The site on L-2,4-diaminobutyric acid acetyltransferase posed a mixed chemical problem: a binder had to cover a surface rich in aromatic rings and methionines while accommodating the glutamates and lysine among them. Every structure and every effect on binding described here was a computational judgment, and none was measured.

Target sequence: METKMTGTNGSVDSIVFDKPTVEDGADMWELVKNSTLDLNSSYKYIMMCEFFAETCVVAKENDELVGFVTAFIPPEKQDTVFVWQVGVDTSQRGKGLASRLLNALLERDVCENVLYLEATITPSNEASQALFKKLAQKRETEVTVSECFTEDLFPDDEHEEELTFRIGPFTK

Starting minibinder, 76 residues: SNYDVEAIVKNMSKEEFQAMIEGMSLEELEVLRAQMVEELYKGFFYGGETEEFYKLFARAMMVTKEMKAKREAEQQ

Modelled complex:
Amino acid sequence: METKMTGTNGSVDSIVFDKPTVEDGADMWELVKNSTLDLNSSYKYIMMCEFFAETCVVAKENDELVGFVTAFIPPEKQDTVFVWQVGVDTSQRGKGLASRLLNALLERDVCENVLYLEATITPSNEASQALFKKLAQKRETEVTVSECFTEDLFPDDEHEEELTFRIGPFTK
Amino acid sequence: SNYDVEAIVKNMSKEEFQAMIEGMSLEELEVLRAQMVEELYKGFFYGGETEEFYKLFARAMMVTKEMKAKREAEQQ
Repeated sequence: METKMTGTNGSVDSIVFDKPTVEDGADMWELVKNSTLDLNSSYKYIMMCEFFAETCVVAKENDELVGFVTAFIPPEKQDTVFVWQVGVDTSQRGKGLASRLLNALLERDVCENVLYLEATITPSNEASQALFKKLAQKRETEVTVSECFTEDLFPDDEHEEELTFRIGPFTK
Repeated sequence: SNYDVEAIVKNMSKEEFQAMIEGMSLEELEVLRAQMVEELYKGFFYGGETEEFYKLFARAMMVTKEMKAKREAEQQ
């Protein structure tokens, strides 16, 4: 039974943020499987945890994965961190966990010289759009939105265009 | 820059690769792994999920396993 606890409100926060280990990949996959995010092969989550851990964050409550961010710094755009997915368990509603995960990511040593955060988001995914817009507001910086993929590129007529949200520049 | 990762994935059998990494030092494996990670990034985000991508991923995992084995052996 998943709990809808707000038990950390007004007390010491029991959520721990850390780098993933390779074992976290299966738990990420399961979280995504039970969500509205696009599920990818387990290989991709394992790869992110093992080979890109420095730009990924896991959030755990009592050693249980309750949220994550997977990201990378493109070799050709070293001032940019690209967020692939942000996943938050529904038990964590009202805790601002997605925002906390993005902030934890931006505070990583490898993000020392990062000026921009990017993600691709569908127009219908208003929650994700609001998340990244709120990040820009809190960091007192800009949001730039551009089209990245059009529906005409997808063989499935039901695919929605994806937008690139670019947040920055961040001040250091 | 020390290793031709594309040739390793395309032209070397799994058995030949395993023998190669078993003969490598931890320092050499660290360099190889770093180069493989750079290629994994390219394949993940620009190349799609090709057979070459999955071979690269599997071989990077073999390197990781070999490094773990060598570290454990050094503790004995």

The binder met the site with helices 3 and 4 and the loop between them. Each trial mutated the reference, meaning the best design so far, and was compared with it.

## Trial 1: R33F + A60L

Introduced into the starting design, R33F + A60L produced a large predicted loss in binding. Binder R33 had formed a salt bridge and a hydrogen bond with target E50, and both R33 and A60 had rested against target F51. The variant could not be placed reliably, so lost charge pairing and crowding were both possible causes.

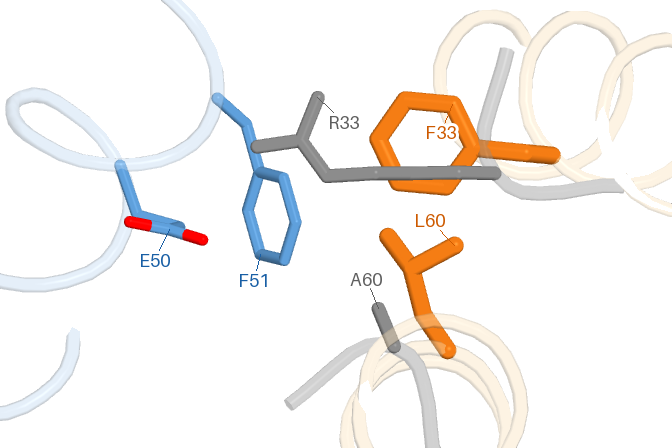
R33F + A60L are shown by target E50 and F51, with old side chains gray, new ones orange and target residues blue. These views use one predicted model apiece and draw its polar contacts as dashes; the text goes by what most predictions agree on, which may be fewer bonds.

## Trial 2: L40A + A60L

For L40A + A60L, the computed verdict was a severely impaired binder. Binder L40 had covered target M47 and F51, with A60 also against that ring. No dependable pose emerged. Alanine may have left a hollow, or the new leucine may have been too large.

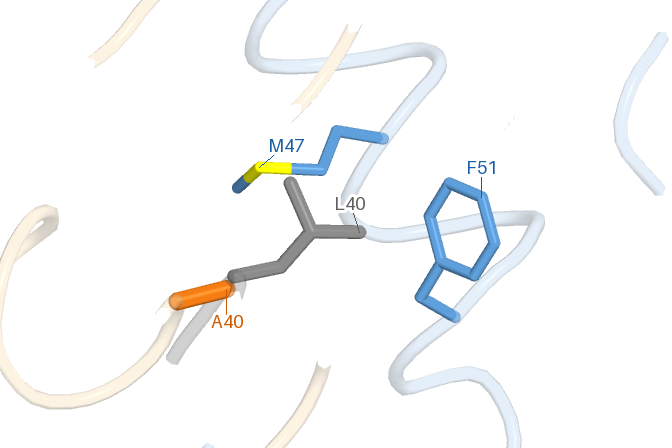
L40A is shown with target M47 and F51.

## Trial 3: T64S

Predicted binding by the T64S variant far surpassed that of the reference. On helix 4, threonine had only grazed target E50 and F51, whereas serine hydrogen-bonded to E50. Binder F45 also reached target F82. Removing the methyl group plausibly freed the hydroxyl to face the carboxylate. T64S was carried forward.

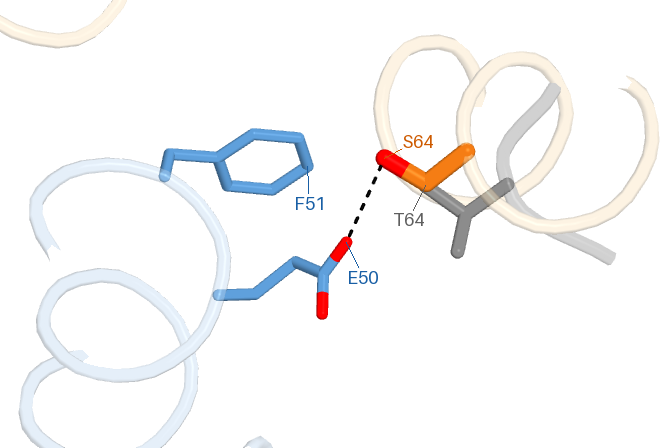
T64S is shown with target E50 and F51.

## Trial 4: T50S + A60S

Against the reference, T50S + A60S was modelled as stronger. Binder loop position 50 had no lasting target contact either way, and S60 stayed against target F51. Elsewhere, binder L40 gained target F52, and backbone hydrogen bonds linked binder F44 and G48 to target K44 and Y43, respectively. Neither mutation could be credited alone, and both were kept.

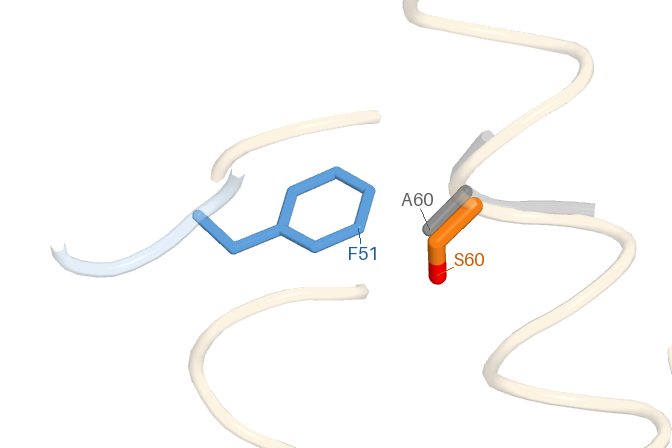
A60S is shown with target F51.

## Trial 5: F45M

All told, the F45M variant was predicted to bind more strongly. On helix 3, methionine kept phenylalanine's contacts with target F72 and F82 but gave up W84. Binder Y46 gained a hydrogen bond to target E76, and binder E49 a salt bridge with target K44, while the new backbone bonds and binder F44's contact with target M47 disappeared. A flexible side chain may have let its neighbors settle better. F45M joined the reference.

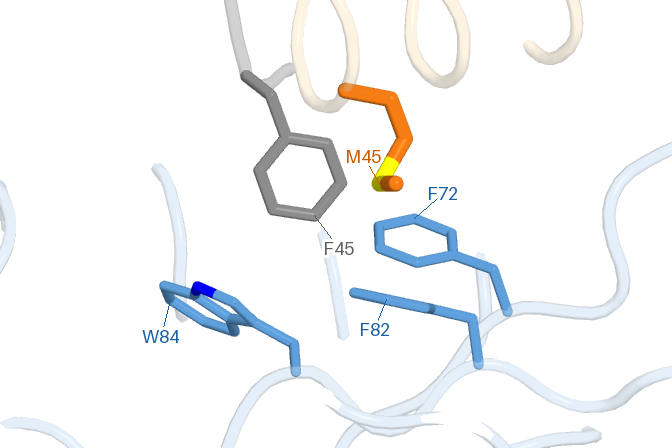
F45M is shown with target F72, F82 and W84.

## Trial 6: S60V

The expectation for S60V was much weaker binding. Serine had fitted against target F51, but valine left the complex without a trustworthy arrangement. Its branched side chain probably needed more room than was available, which would also fit the earlier A60L results.

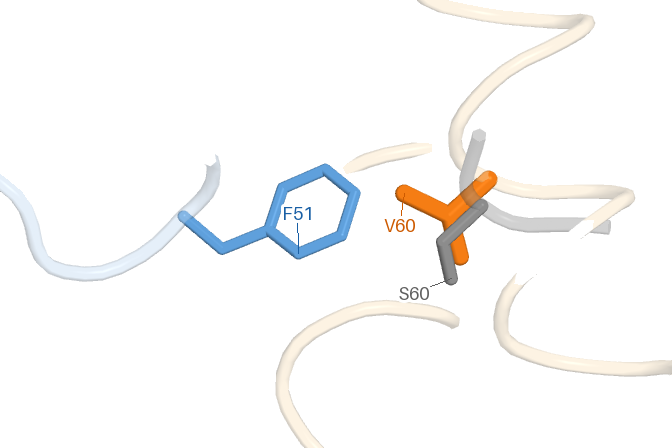
S60V is shown with target F51.

## Trial 7: R59K

Introduced into the reference, R59K produced essentially no net change in predicted binding. Neither side chain at this helix 4 position engaged the target consistently, and the positive charge was conserved. Arginine stayed.

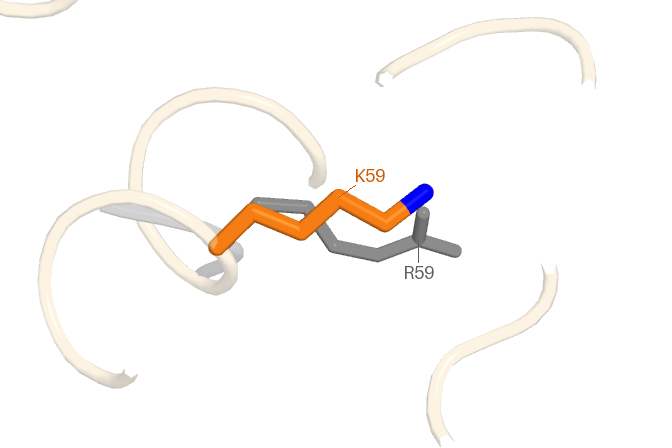
R59K is shown with no target residue near enough to draw.

## Trial 8: Y54A

The computed verdict on Y54A was an impaired binder. On helix 4, alanine still touched target Y43, but a methyl group presumably offered it less surface than a ring had. Binder F44 also shifted from target M48 to M47.

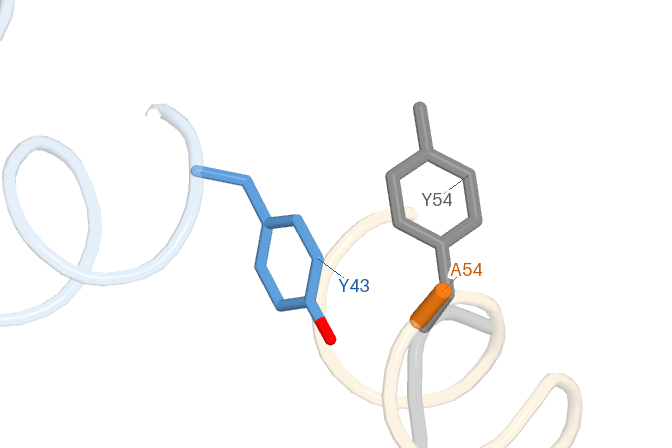
Y54A is shown with target Y43.

## Trial 9: E49Y + S60F

Modelled binding by E49Y + S60F trailed far behind the reference, and no credible pose was found. Binder E49 had hydrogen-bonded to target S41 and paired with target K44, using a charge that tyrosine lacks. However, phenylalanine at binder position 60 could have crowded target F51 by itself, so the cost of E49Y remained unknown.

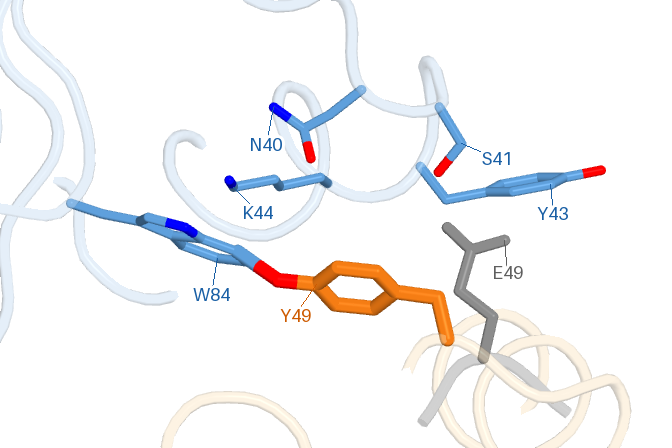
E49Y is shown with target N40, S41, Y43, K44 and W84.

## Trial 10: I8M

Against the reference, I8M was predicted to be about equivalent. Neither isoleucine nor methionine held a target contact from helix 1, and both are hydrophobic. The mutation was not kept.

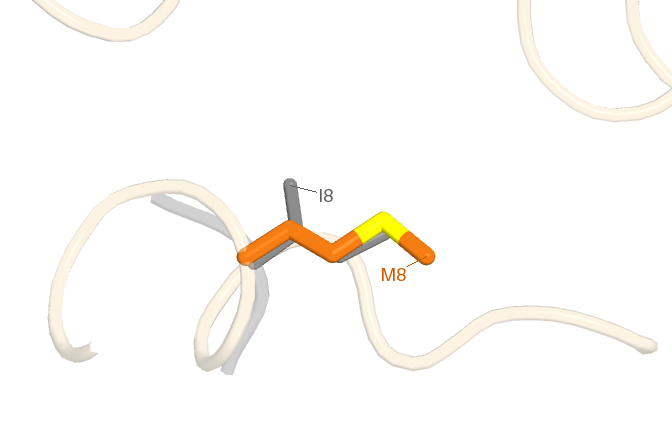
I8M is shown with no target residue within drawing range.

## Trial 11: F44S

Overall, the F44S variant was computed to bind far more weakly. From helix 3, the ring had nestled among target K44, M48, F72 and W84. The serine variant had no reliable placement, probably because a small polar group could not fill that largely hydrophobic space.

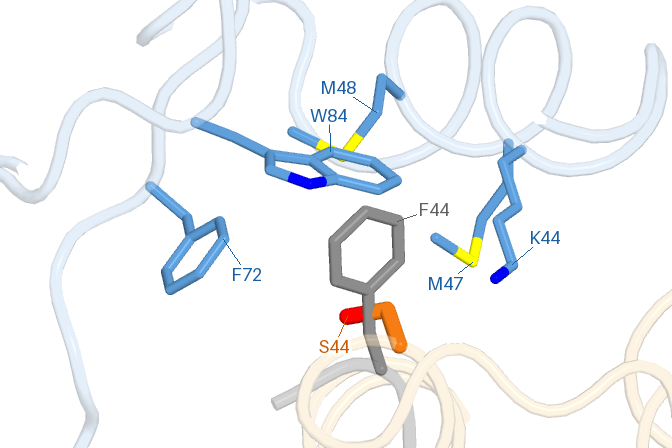
F44S is shown with target K44, M47, M48, F72 and W84.

## Trial 12: Y41W + Y54W

Y41W + Y54W was expected to weaken binding greatly. Binder W41 kept tyrosine's contacts with target F52, F72, P74 and P75 but lost its hydrogen bond to E76, as did binder Y46. Binder W54 still met target Y43, although binder F53 no longer did. The larger rings may have disturbed their surroundings, but their effects were not separated.

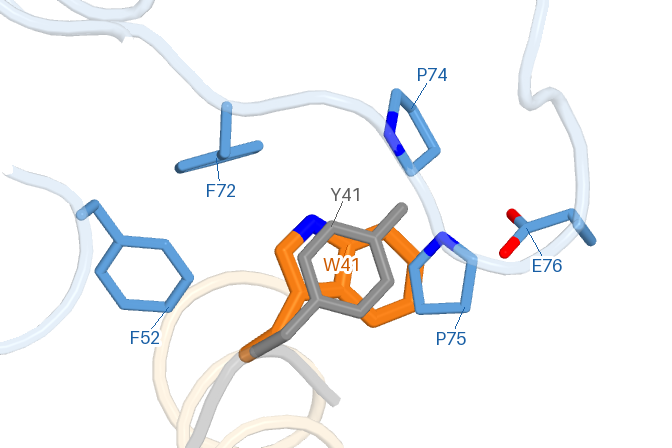
Y41W is shown with target F52, F72, P74, P75 and E76.

## Trial 13: F53Y + M61I

Placed in the reference, F53Y + M61I produced a large loss in modelled binding. Binder F53 had lain against target Y43 and M47, whereas tyrosine only brushed M47. Binder I61 retained methionine's contacts with target E50 and F51, but binder L40, M45 and E49 each lost some packing. The added hydroxyl, the branched isoleucine or both may have unsettled helix 4.

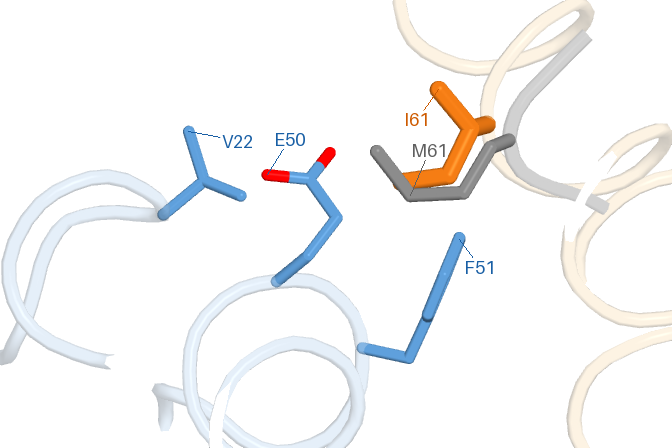
M61I is shown with target V22, E50 and F51.

## Trial 14: F57L

For F57L, the predicted verdict was an impaired binder. The helix 4 ring had spanned target Y43, I46, M47 and F51, and leucine no longer reached I46. The salt bridge from binder R33 to target E50 also vanished. Hydrophobicity without the ring's reach was apparently insufficient.

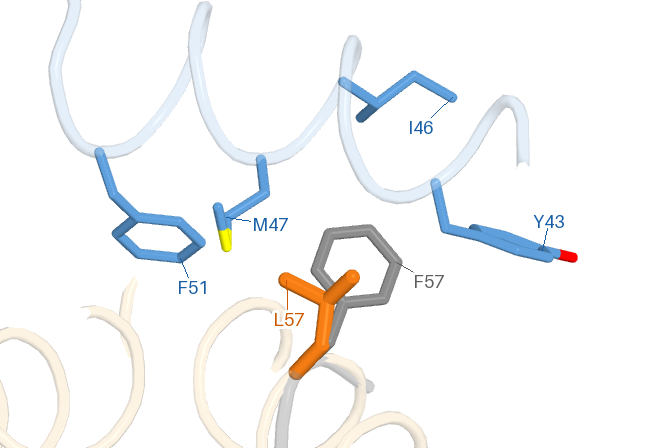
F57L is shown with target Y43, I46, M47 and F51.

## Trial 15: Y41N

Computed binding by Y41N fell far short of the reference, with no convincing pose. On helix 3, tyrosine had combined broad packing with a hydrogen bond to target E76. Asparagine can form hydrogen bonds too, but it was probably too short and polar to replace the ring.

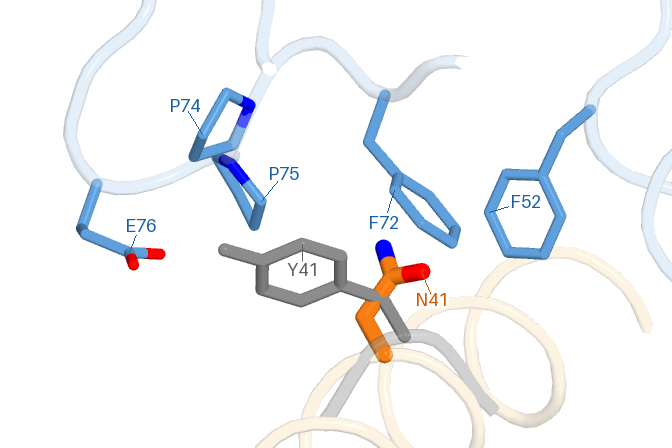
Y41N is laid onto the earlier design's pose beside target F52, F72, P74, P75 and E76.

## Trial 16: Y41E + F53W

Compared with the reference, Y41E + F53W was predicted to be far weaker. The complex was too uncertain to assign contacts. Glutamate removed a ring and may have repelled target E76, while tryptophan may have overfilled the space by target Y43 and M47.

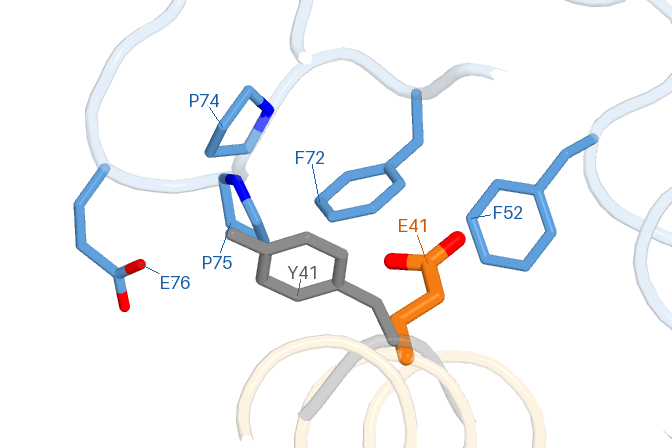
Y41E is shown with target F52, F72, P74, P75 and E76.

## Trial 17: Y54V + F57I

All told, Y54V + F57I was modelled as binding more weakly. Binder V54 still touched target Y43, and binder I57 kept target Y43 and M47 but lost I46 and F51. Reduced aromatic coverage was a likely cause, consistent with the single mutations at both positions.

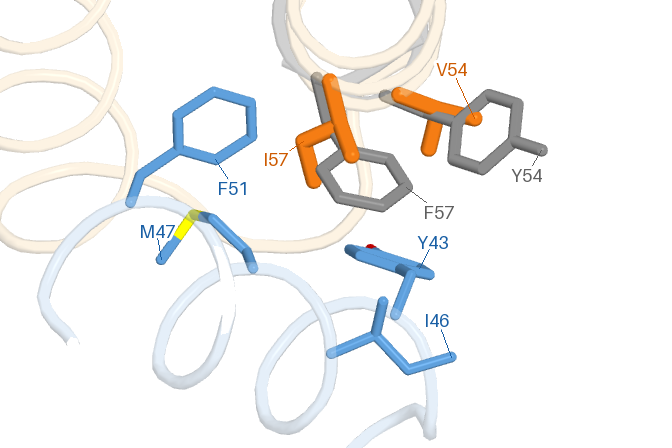
Y54V + F57I are shown with target Y43, I46, M47 and F51.

## Trial 18: Y46A

Y46A was expected to leave binding roughly unchanged. Alanine gave up the hydrogen bond from this helix 3 position to target E76. Among other shifts, binder G48 gained a backbone hydrogen bond to target K44. The lost bond seemed dispensable or compensated, and the reference stood.

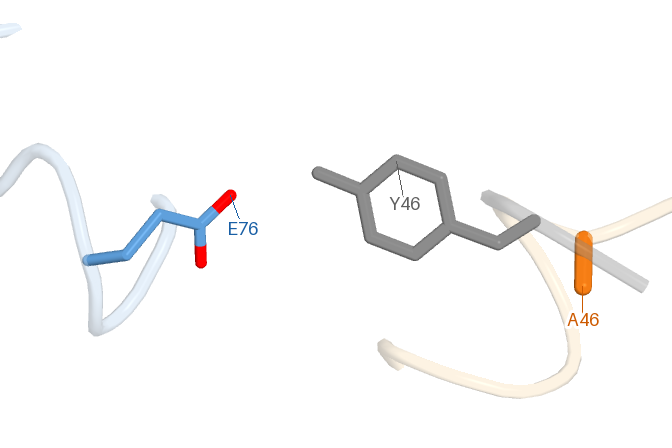
Y46A is shown with target E76.

## What the predictions favored

The best design carried F45M + T50S + A60S + T64S. Its interface was confidently modelled, and its predicted binding far exceeded that of the start.

Final sequence: SNYDVEAIVKNMSKEEFQAMIEGMSLEELEVLRAQMVEELYKGFMYGGESEEFYKLFARSMMVSKEMKAKREAEQQ

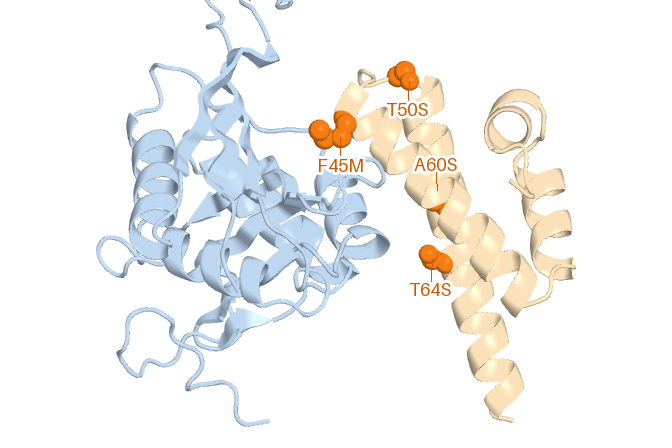
The final complex is shown with the target pale blue, the binder pale orange and the side chains changed from the start as orange spheres.

The predictions favored an aromatic core on the binder: F44 against target M48, F72 and W84, F57 reaching across target I46 and F51, and Y54 against target Y43. At binder position 41 they favored tyrosine, which offered both a ring for target F52, F72 and the prolines and a hydroxyl for target E76. Smaller replacements at all of these positions fared worse, as did the paired tryptophans. Rings were not needed everywhere, since methionine did better at binder position 45 and alanine was tolerated at 46.

Beside target E50 and F51, the predictions favored small binder residues: serine at 64, and serine or alanine at 60, where every variant with a bulkier side chain fared far worse. Binder R33 and E49 supplied charges complementary to target E50 and K44, while binder L40, F53 and M61 added hydrophobic cover. These were mutated only in pairs, so the predictions supported keeping them without establishing what each contributed.